Researcher: The target is the transcription-repair-coupling factor C-terminal domain-containing protein from a Clostridiales bacterium.

Target sequence: MDSVGYDLYLRILADAISQEQGGKSHEVKKETGIDLILDAFIPEKYVSGSEMRIDIYKKIASVVNEEDIAELTDELIDRFGDIPQPVLNLFLIAQIKNLCELLGISKVTQVGNEVTFLLEEEQDLPLAALSALAAVFTPRVNLIFTPHPCFVLKKGNANLSDEVYELLVHYKNIKAHS

Starting minibinder sequence: MELTEEQREALLELFLEKFEERLRRSGRPPDPRSGGAVIILFFSEVEAFGLDAEDFTPFIVRFLRR

Predicted structure:
């Protein structure tokens, strides 16, 4: 995976940016890696043109809030009809990504029925908020601090990707009231 | 912020290789039904670096046709 391969990717990108900007410093933003098991694509029967599908993917990637989702939803329904589930799942991925960036989560990885949320390396972990989050979802959420801080969600009775979203919304609310 | 065509294609290929490797490590088989998630994450990352996602559309179209 791994830290070596990811470091090389960042190095190539940074070199390309540096060449274009004449060496101007450009801080590399930490991006959330999301590896969830769900059908997430725009079906050809919904949007048949390849370039049109790419344009829609770009719009979904640019979503930052609920108003953006509502506007894009209205556009898609007006142009193509009722939104199929794989496209709704794309919205969900965009929302999860935005929440992770807000909450300091660098990677979300699903293996089977468990999802691991890797926390960004910070000097001050929000331990009270993390403990409160674990308490809300007990016993399905476990905090792990070594070798790297993370928490693990075990699937309950609902769709796991929906439970991931619910967990992140709860974490956001807990942090907002701390 | 202007990349050559070769540089844009190399970034896309590198990103796709890293995504596929993450899938293999998670024990999840490659699945074209999750390919949209890769595209969304790629566009978001490109914009986070201050690049124009529109400059990558031709390469994504070509990739989807494979």
């Amino acid at each position: 995976m791994d830290s070596v391969g990811y470091d090389l990717y960042l190095r190539i990108l940074a070199d390309a940016i540096s060449q274009e900007q004449g060496g101007k410093s450009h801080e590399v933003k930490k991006e959330t890696g999301i590896d969830l098991i769900l059908d997430a694509f725009i079906p050809e029967k919904y949007v048949s043109g390849s370039e049109m599908r790419i344009d829609i993917y770009k719009k979904i990637a640019s979503v930052v809030n609920e108003e953006d989702i509502a506007e894009l939803t209205d556009e898609l329904i007006d142009r193509f009809g009722d939104i199929p589930q794989p496209v709704l799942n794309l919205f969900l991925i965009a929302q999860i990504k935005n929440l992770c960036e807000l909450l300091g989560i660098s990677k979300v990885t699903q293996v089977g029925n468990e999802v691991t949320f890797l926390l960004e390396e910070e000097q001050d972990l929000p331990l009270a908020a993390l403990s409160a989050l674990a308490a809300v979802f007990t016993p399905r959420v476990n905090l792990i601090f070594t070798p790297h801080p993370c928490f693990v969600l075990k699937k309950g009775n609902a769709n796991l990707s929906d439970e991931v979203y619910e967990l992140l919304v709860h974490y956001k609310n807990i942090k907002a009231h701390s | 912020m202007e990349l050559t065509e070769e540089q844009r294609e190399a970034l896309l290929e590198l990103f796709l290789e890293k995504f596929e490797e993450r899938l293999r490590r998670s024990g999840r088989p490659p699945d074209p039904r999750s390919g949209g998630a890769v595209i969304i994450l790629f566009f978001s990352e490109v914009e986070a670096f201050g690049l124009d996602a529109e400059d990558f559309t031709p390469f994504i179209v070509r990739f989807l046709r494979r």

Modeller: All structures and binding outcomes here are computed predictions, not laboratory measurements.

Researcher: Are the binder mutations R25S and E54D predicted to improve or worsen binding?

Modeller: Neither; they look neutral, so the starting sequence remains the working design. Binder position 25 has no stable contact as arginine or serine. In helix 3, the shorter Asp54 keeps the salt bridge to target Lys58 and avoids the like charge of target Asp55, without evident benefit.

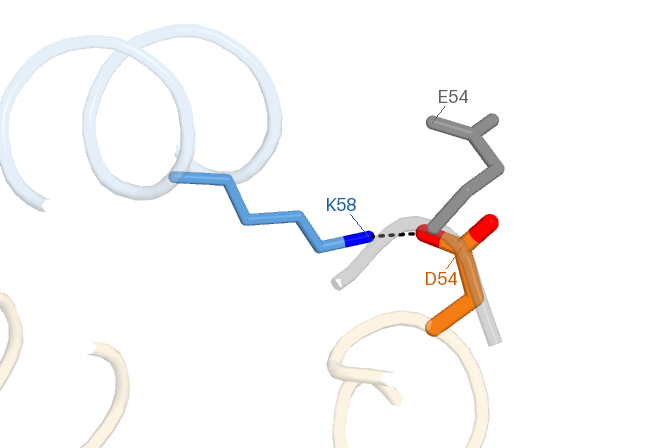
E54D beside target Lys58, with the old side chain gray, the new one orange and target residues blue. Each close-up shows one of several predicted models, with close polar atoms joined by dashes; the discussion ignores those that don't recur across predictions.

Researcher: Do F49V, T57I and V61H improve predicted recognition of the target?

Modeller: No, it is about the same, and they are not kept. Binder Val49 still touches target Val28 but trades Ile17 for Ala14. Binder Ile57 loses threonine's hydrogen bond to target Lys58, while His61 reaches target Ser50 and Ile54 as well as Glu51. Gains and losses may cancel.

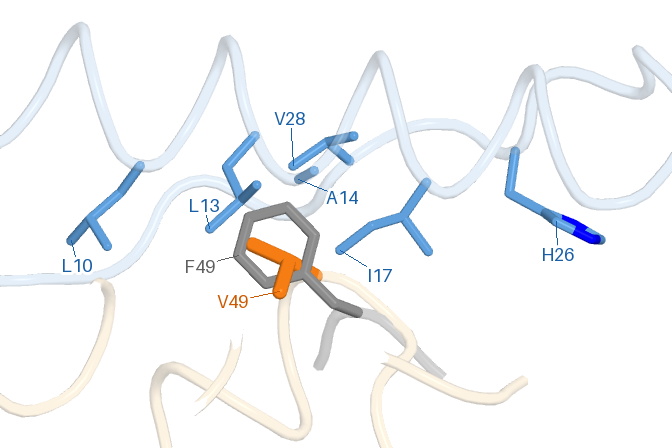
F49V with target Leu10, Leu13, Ala14, Ile17, His26 and Val28.

Researcher: Is E21K with E47L a predicted upgrade?

Modeller: No, more of a sidegrade, so the working design stands. Binder position 21 makes no lasting contact with either charge. Binder Glu47 only grazes target Ser62, and leucine merely brushes that residue and target Lys58.

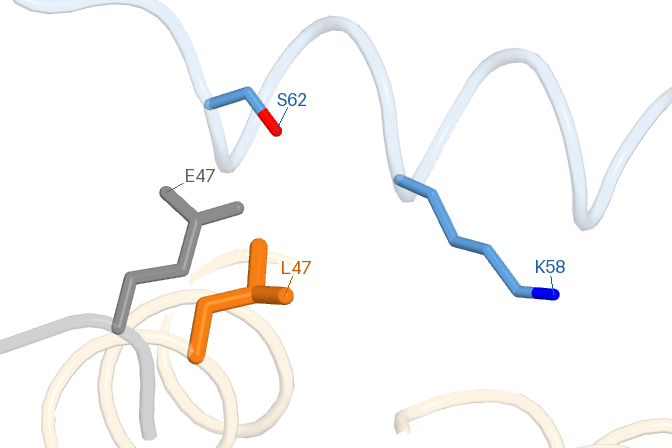
E47L with target Lys58 and Ser62.

Researcher: True or false: S34R, S44A and F49Y together are expected to favor binding.

Modeller: True, and this variant becomes the working design. In the binder's loop, Arg34 replaces a scarcely engaged serine and forms a salt bridge with target Asp35. Binder Ala44 stays against target Lys97 but gives up a hydrogen bond to the target's Ala61 backbone. Binder Tyr49 leaves target Ile17 to lie against Ile12, Asp15 and Val28, and hydrogen-bonds to target Gln19. The new polar contacts may help, but the whole binder also shifts, and no single mutation can take the credit.

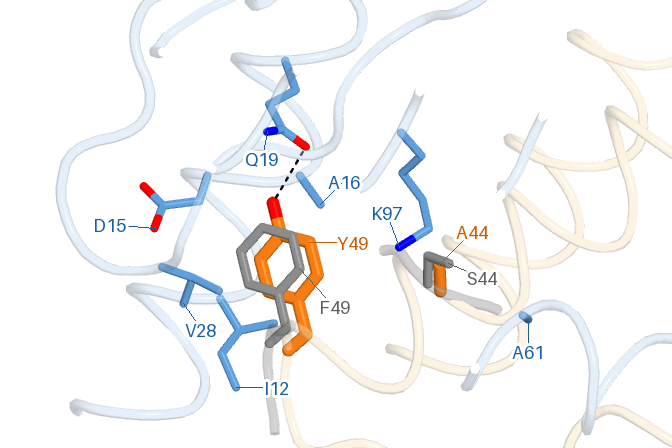
F49Y and S44A with target Ile12, Asp15, Ala16, Gln19, Val28, Ala61 and Lys97.

Researcher: Do Q7R and Y49F compromise predicted binding relative to the working design?

Modeller: Yes, they do, and both are dropped. Binder Arg7 loses glutamine's contact with target Tyr9. Lacking the hydroxyl, binder Phe49 loses the hydrogen bond to target Gln19 and moves to target Leu10 and Ala14. Either loss could matter.

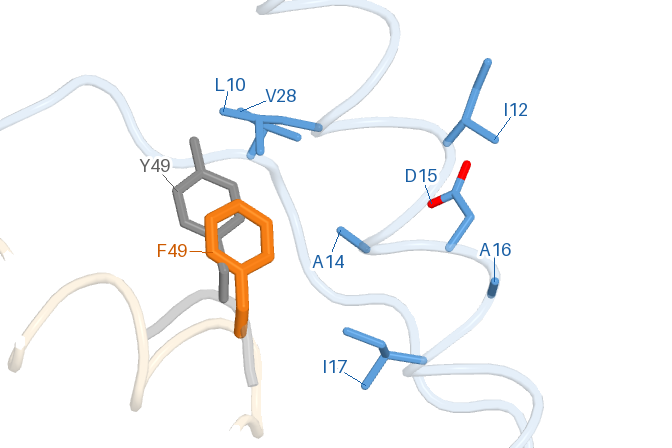
Y49F with target Leu10, Ile12, Ala14, Asp15 and Val28.

Researcher: What do L11A and G36M do to the modelled strength of the complex?

Modeller: They weaken it greatly and are discarded. In the working design, Leu11 nestles against target Tyr9, Ile12 and Leu13, and Gly36 shares a backbone hydrogen bond with target Ala40. The variant cannot be placed reliably, so its contacts are unknown. Alanine may remove useful hydrophobic packing, or methionine may obstruct the close approach that glycine allows.

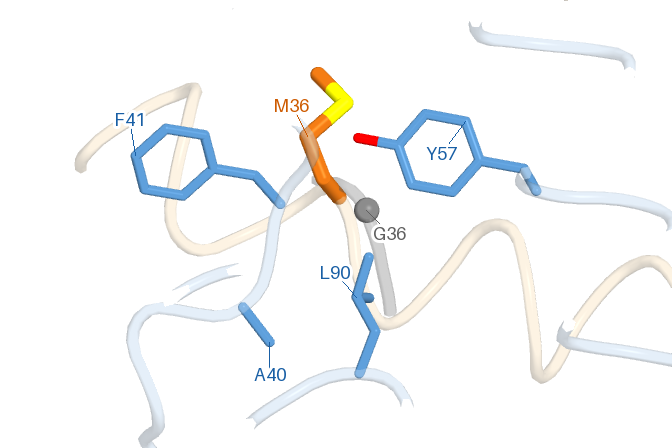
G36M with target Ala40, Phe41, Tyr57 and Leu90.

Researcher: Can you tell me whether I40W with L64Y improves or worsens predicted binding?

Modeller: It worsens it sharply, so neither is kept. Binder Ile40 occupies a hydrophobic patch of target Tyr57, Ile60, Ala61, Leu90 and Ile93, and binder Leu64 rests on target Ile54. No trustworthy arrangement emerges for the variant, perhaps because one or both aromatic side chains are too bulky.

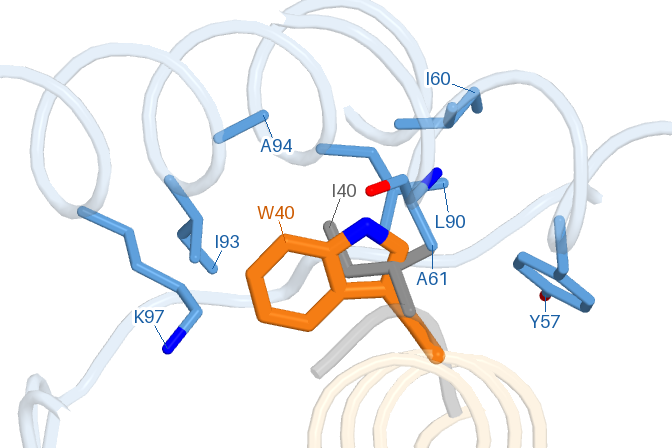
I40W with target Tyr57, Ile60, Ala61, Leu90 and Ile93.

Researcher: Do E17R and T57D confer better recognition in the predictions?

Modeller: Yes, recognition improves, and both join the working design. Binder Asp57 turns threonine's hydrogen bond with target Lys58 into a salt bridge, while binder Glu54 loses its own bridge to that lysine. The new pairing may outweigh lost contact with target Ile54 and the nearby negative charge of target Asp55. Binder Arg17 only skims target Glu20, but it may contribute, as may new packing between binder Phe15 and target Ile12.

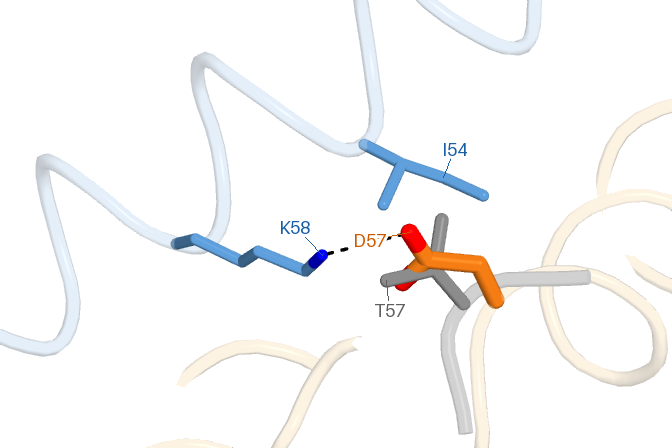
T57D with target Ile54 and Lys58.

Researcher: Is I40V with A53S an upgrade?

Modeller: Yes, a predicted upgrade, and both carry forward. The smaller binder Val40 keeps target Tyr57, Ile60 and Ala61 while letting go of Leu90, Ile93 and Ala94. Binder Ser53 sits against target Lys58 as alanine does, and adds a hydrogen bond to it. That bond or an easier fit for valine could explain the gain.

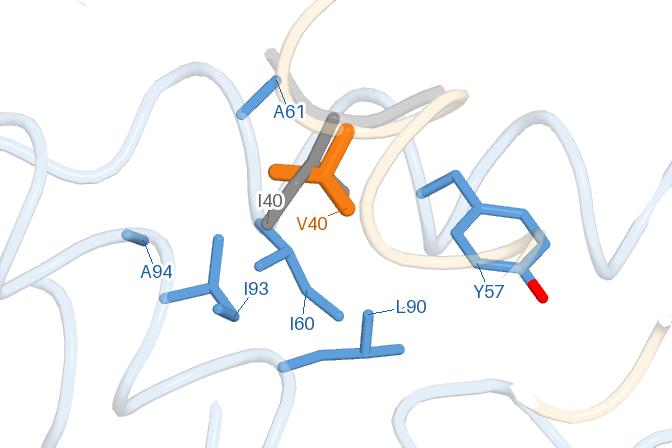
I40V with target Tyr57, Ile60, Ala61, Leu90, Ile93 and Ala94.

Researcher: True or false: Q7R with R34N would favor binding.

Modeller: False; the pair is predicted to disfavor it strongly and is set aside. Binder position 7 again loses target Tyr9, and the short, neutral Asn34 loses the salt bridge to target Asp35. Neither replacement finds a stable partner.

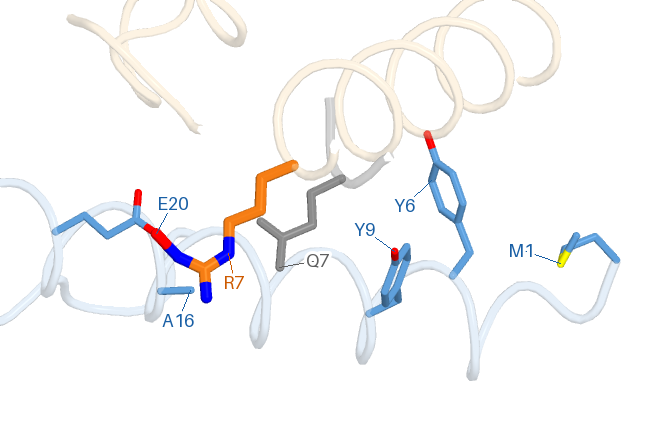
Q7R with target Met1, Tyr6, Tyr9, Ala16 and Glu20.

Researcher: Do L14E and R33E compromise predicted binding?

Modeller: Yes, severely, so the working design is unchanged. Binder Glu14 loses leucine's contact with target Ala16. Binder Arg33 has a salt bridge to target Asp39, packing with Phe41 and a backbone hydrogen bond to Ala40; glutamate loses these and sits near the like-charged target Glu44. The binder shifts, and new salt bridges from its Arg25 and Arg28 to target Asp35 and Asp39 apparently cannot compensate.

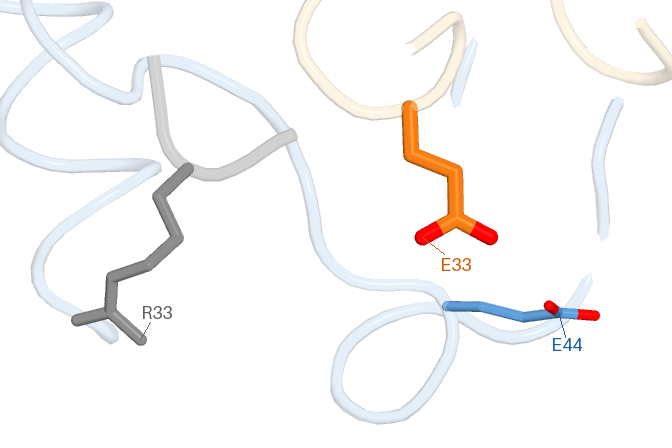
R33E with target Glu44, the old binder overlaid on the new pose.

Researcher: What do Q7E, R33E and V61E do to the strength of the complex?

Modeller: They are predicted to weaken it, and none is kept. Binder Glu7 loses target Tyr9, and Glu33 retains only target Phe41. Binder Glu61 stays on target Ile54 and gains a hydrogen bond to target Ser50, which seems too little to offset those losses.

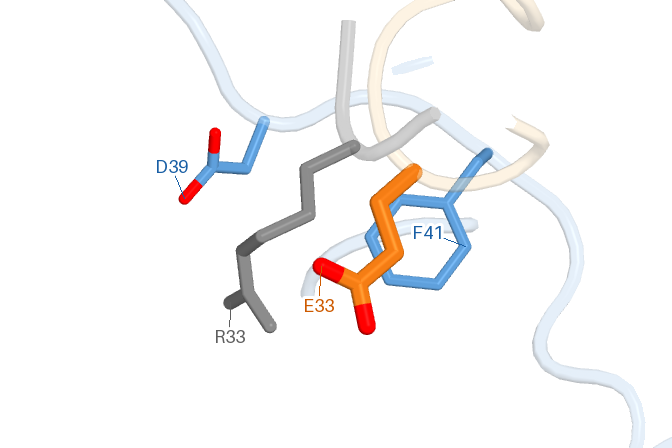
R33E with target Asp39 and Phe41.

Researcher: Do E45Q and E47R improve or worsen computed binding?

Modeller: They worsen it considerably and are dropped. Binder Gln45 replaces a like-charge encounter with target Glu31 by a hydrogen bond, which looks helpful. Binder Arg47 touches target Ser62 but loses glutamate's hydrogen bond to it. These contacts do not explain so large a decline.

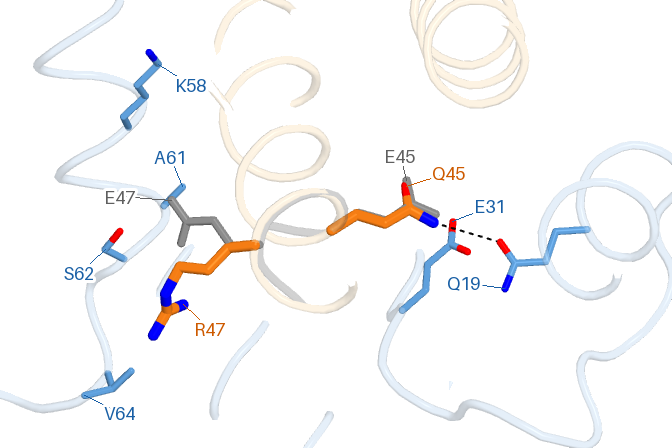
E47R and E45Q with target Gln19, Glu31, Lys58, Ala61, Ser62 and Val64.

Researcher: Does R33E with I60V confer improved recognition?

Modeller: No, predicted recognition is far worse, and the working design stands. Binder Glu33 keeps target Phe41 but loses the backbone bond to target Ala40, and now meets target Asp39 with a like charge. Binder Val60 touches target Ile54 just as isoleucine does. Repulsion in the loop is a plausible cause, though the smaller valine may also cost something.

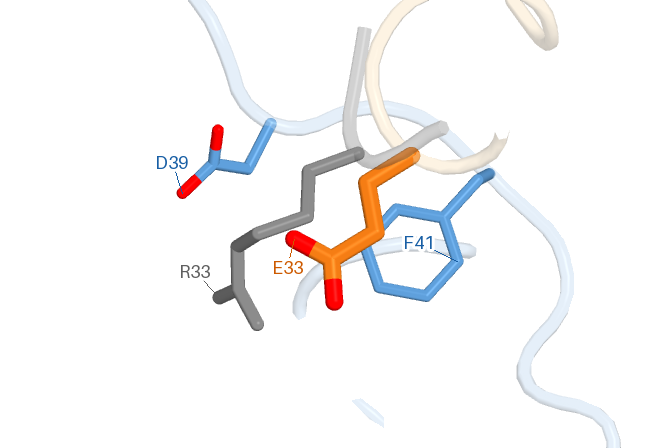
R33E with target Asp39 and Phe41.

Researcher: Is R33E with G35A an upgrade?

Modeller: Yes, a predicted upgrade, and both enter the working design. Binder Glu33 leaves target Asp39 and Ala40, lies against target Phe41 and Glu44, and hydrogen-bonds to the latter's backbone despite their like charges. Binder Arg34 now pairs with target Asp39 and touches Phe41, while binder Ala48 gains target Lys30. Binder Gly35 only brushes target Ala40, and Ala35 has no consistent contact. Since the other R33E variants fare worse, the less flexible alanine may favor a loop shape that accommodates glutamate, although neither mutation appears alone.

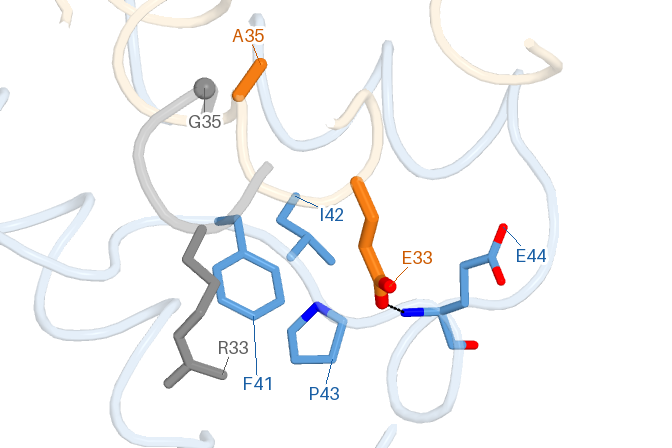
R33E and G35A with target Phe41, Ile42, Pro43 and Glu44, the old binder overlaid on the new pose.

Researcher: True or false: K18L, R34Y and V40L together would favor binding.

Modeller: False; they are expected to disfavor it and are not kept. Binder Leu18 loses the salt bridge to target Glu31, and Tyr34 keeps target Phe41 but loses the bridge to Asp39. Binder Leu40 reaches target Leu90 and Ile93 at the expense of Tyr57. The missing charge pairs may be responsible, or leucine may fit less well.

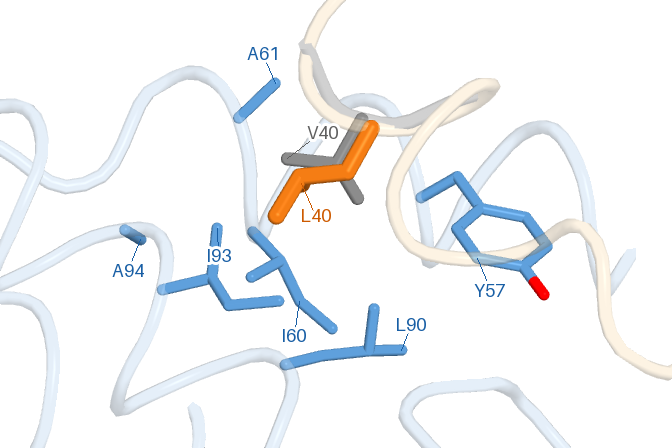
V40L with target Tyr57, Ile60, Ala61, Leu90, Ile93 and Ala94.

Researcher: Do Q7E and K18R compromise modelled binding?

Modeller: Yes, heavily, so both are discarded. Binder Arg18 preserves the salt bridge to target Glu31, but Glu7 leaves target Tyr9 and hardly reaches target Leu8. Binder Glu33 also loses its packing and hydrogen bond with target Glu44. Every variant replacing binder Gln7 fares worse, which suggests it matters, though other mutations always accompany the change.

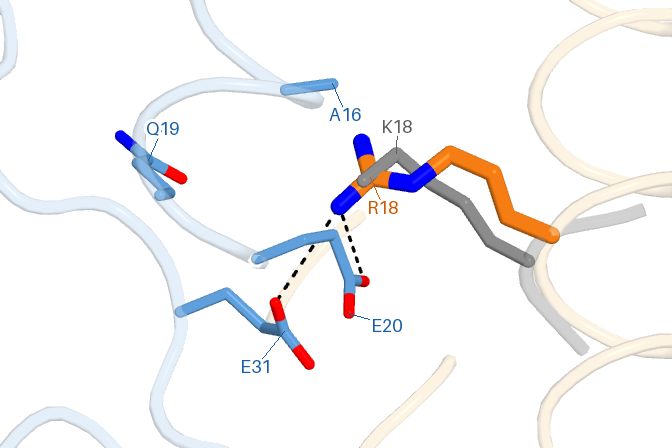
K18R with target Ala16, Gln19, Glu20 and Glu31.

Researcher: What do S26V and V61E do to the predicted strength of the complex?

Modeller: Nothing notable, and the working design stays. Binder Val26 loses only a glancing contact with target Asp35. Binder Glu61 keeps target Ile54 and hydrogen-bonds to Ser50, but approaches the negative target Glu51. Elsewhere, binder Lys18 loses its salt bridge and Leu3 gains target Tyr9. These changes may balance out.

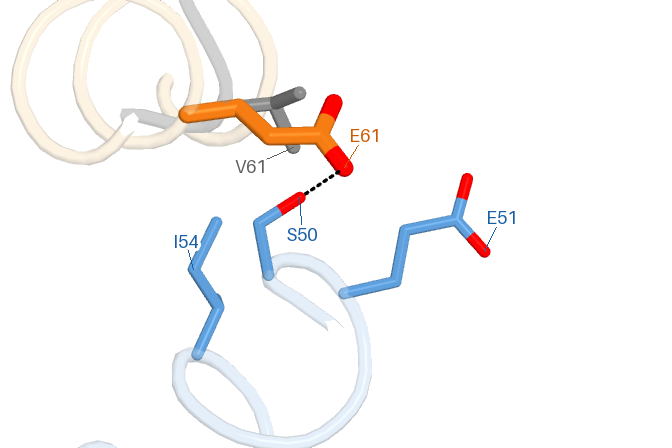
V61E with target Ser50, Glu51 and Ile54.

Researcher: Which design is best overall?

Modeller: The one carrying E17R, R33E, S34R, G35A, I40V, S44A, F49Y, A53S and T57D. It is predicted to bind far better than the start, with a confidently modelled interface.

Final sequence: MELTEEQREALLELFLRKFEERLRRSGRPPDPERAGAVIVLFFAEVEAYGLDSEDFDPFIVRFLRR

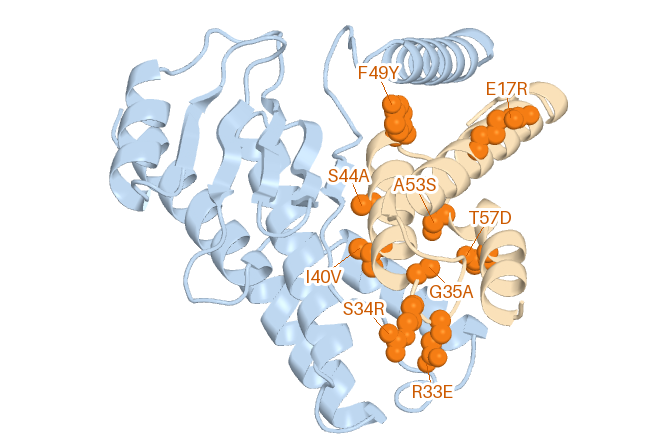
The final complex, with the target pale blue, the binder pale orange and side chains that differ from the start as orange spheres.

Researcher: What does this target want from a binder?

Modeller: The predictions favor a hydrophobic center on helix 2, with a compact side chain at binder position 40. Val40 meets target Tyr57, Ile60 and Ala61, while binder Ile39, Leu41, Phe43 and Ala44 extend the packing. Binder Gly36 and Ala37 hydrogen-bond through their backbones to target Ala40. On the flanks, binder Ile60, Val61 and Leu64 cover target Ile54, binder Gln7 and Leu11 meet target Tyr9, and binder Tyr49 lies against target Ile12 and Lys30.

Around that center, they favor complementary polar groups: binder Lys18, Arg22 and Arg25 toward target Glu31, binder Arg34 toward target Asp39, binder Ser53 and Asp57 toward target Lys58, and binder Glu47 toward target Ser62. Binder Glu33 is favored only alongside Ala35.

They argue against bulky residues at binder positions 36 and 40, replacing Gln7, shrinking Leu11, charging Leu14, removing Arg34's charge, or combining E45Q with E47R. Each warning comes from mutations made together, so the blame on any one position remains an inference.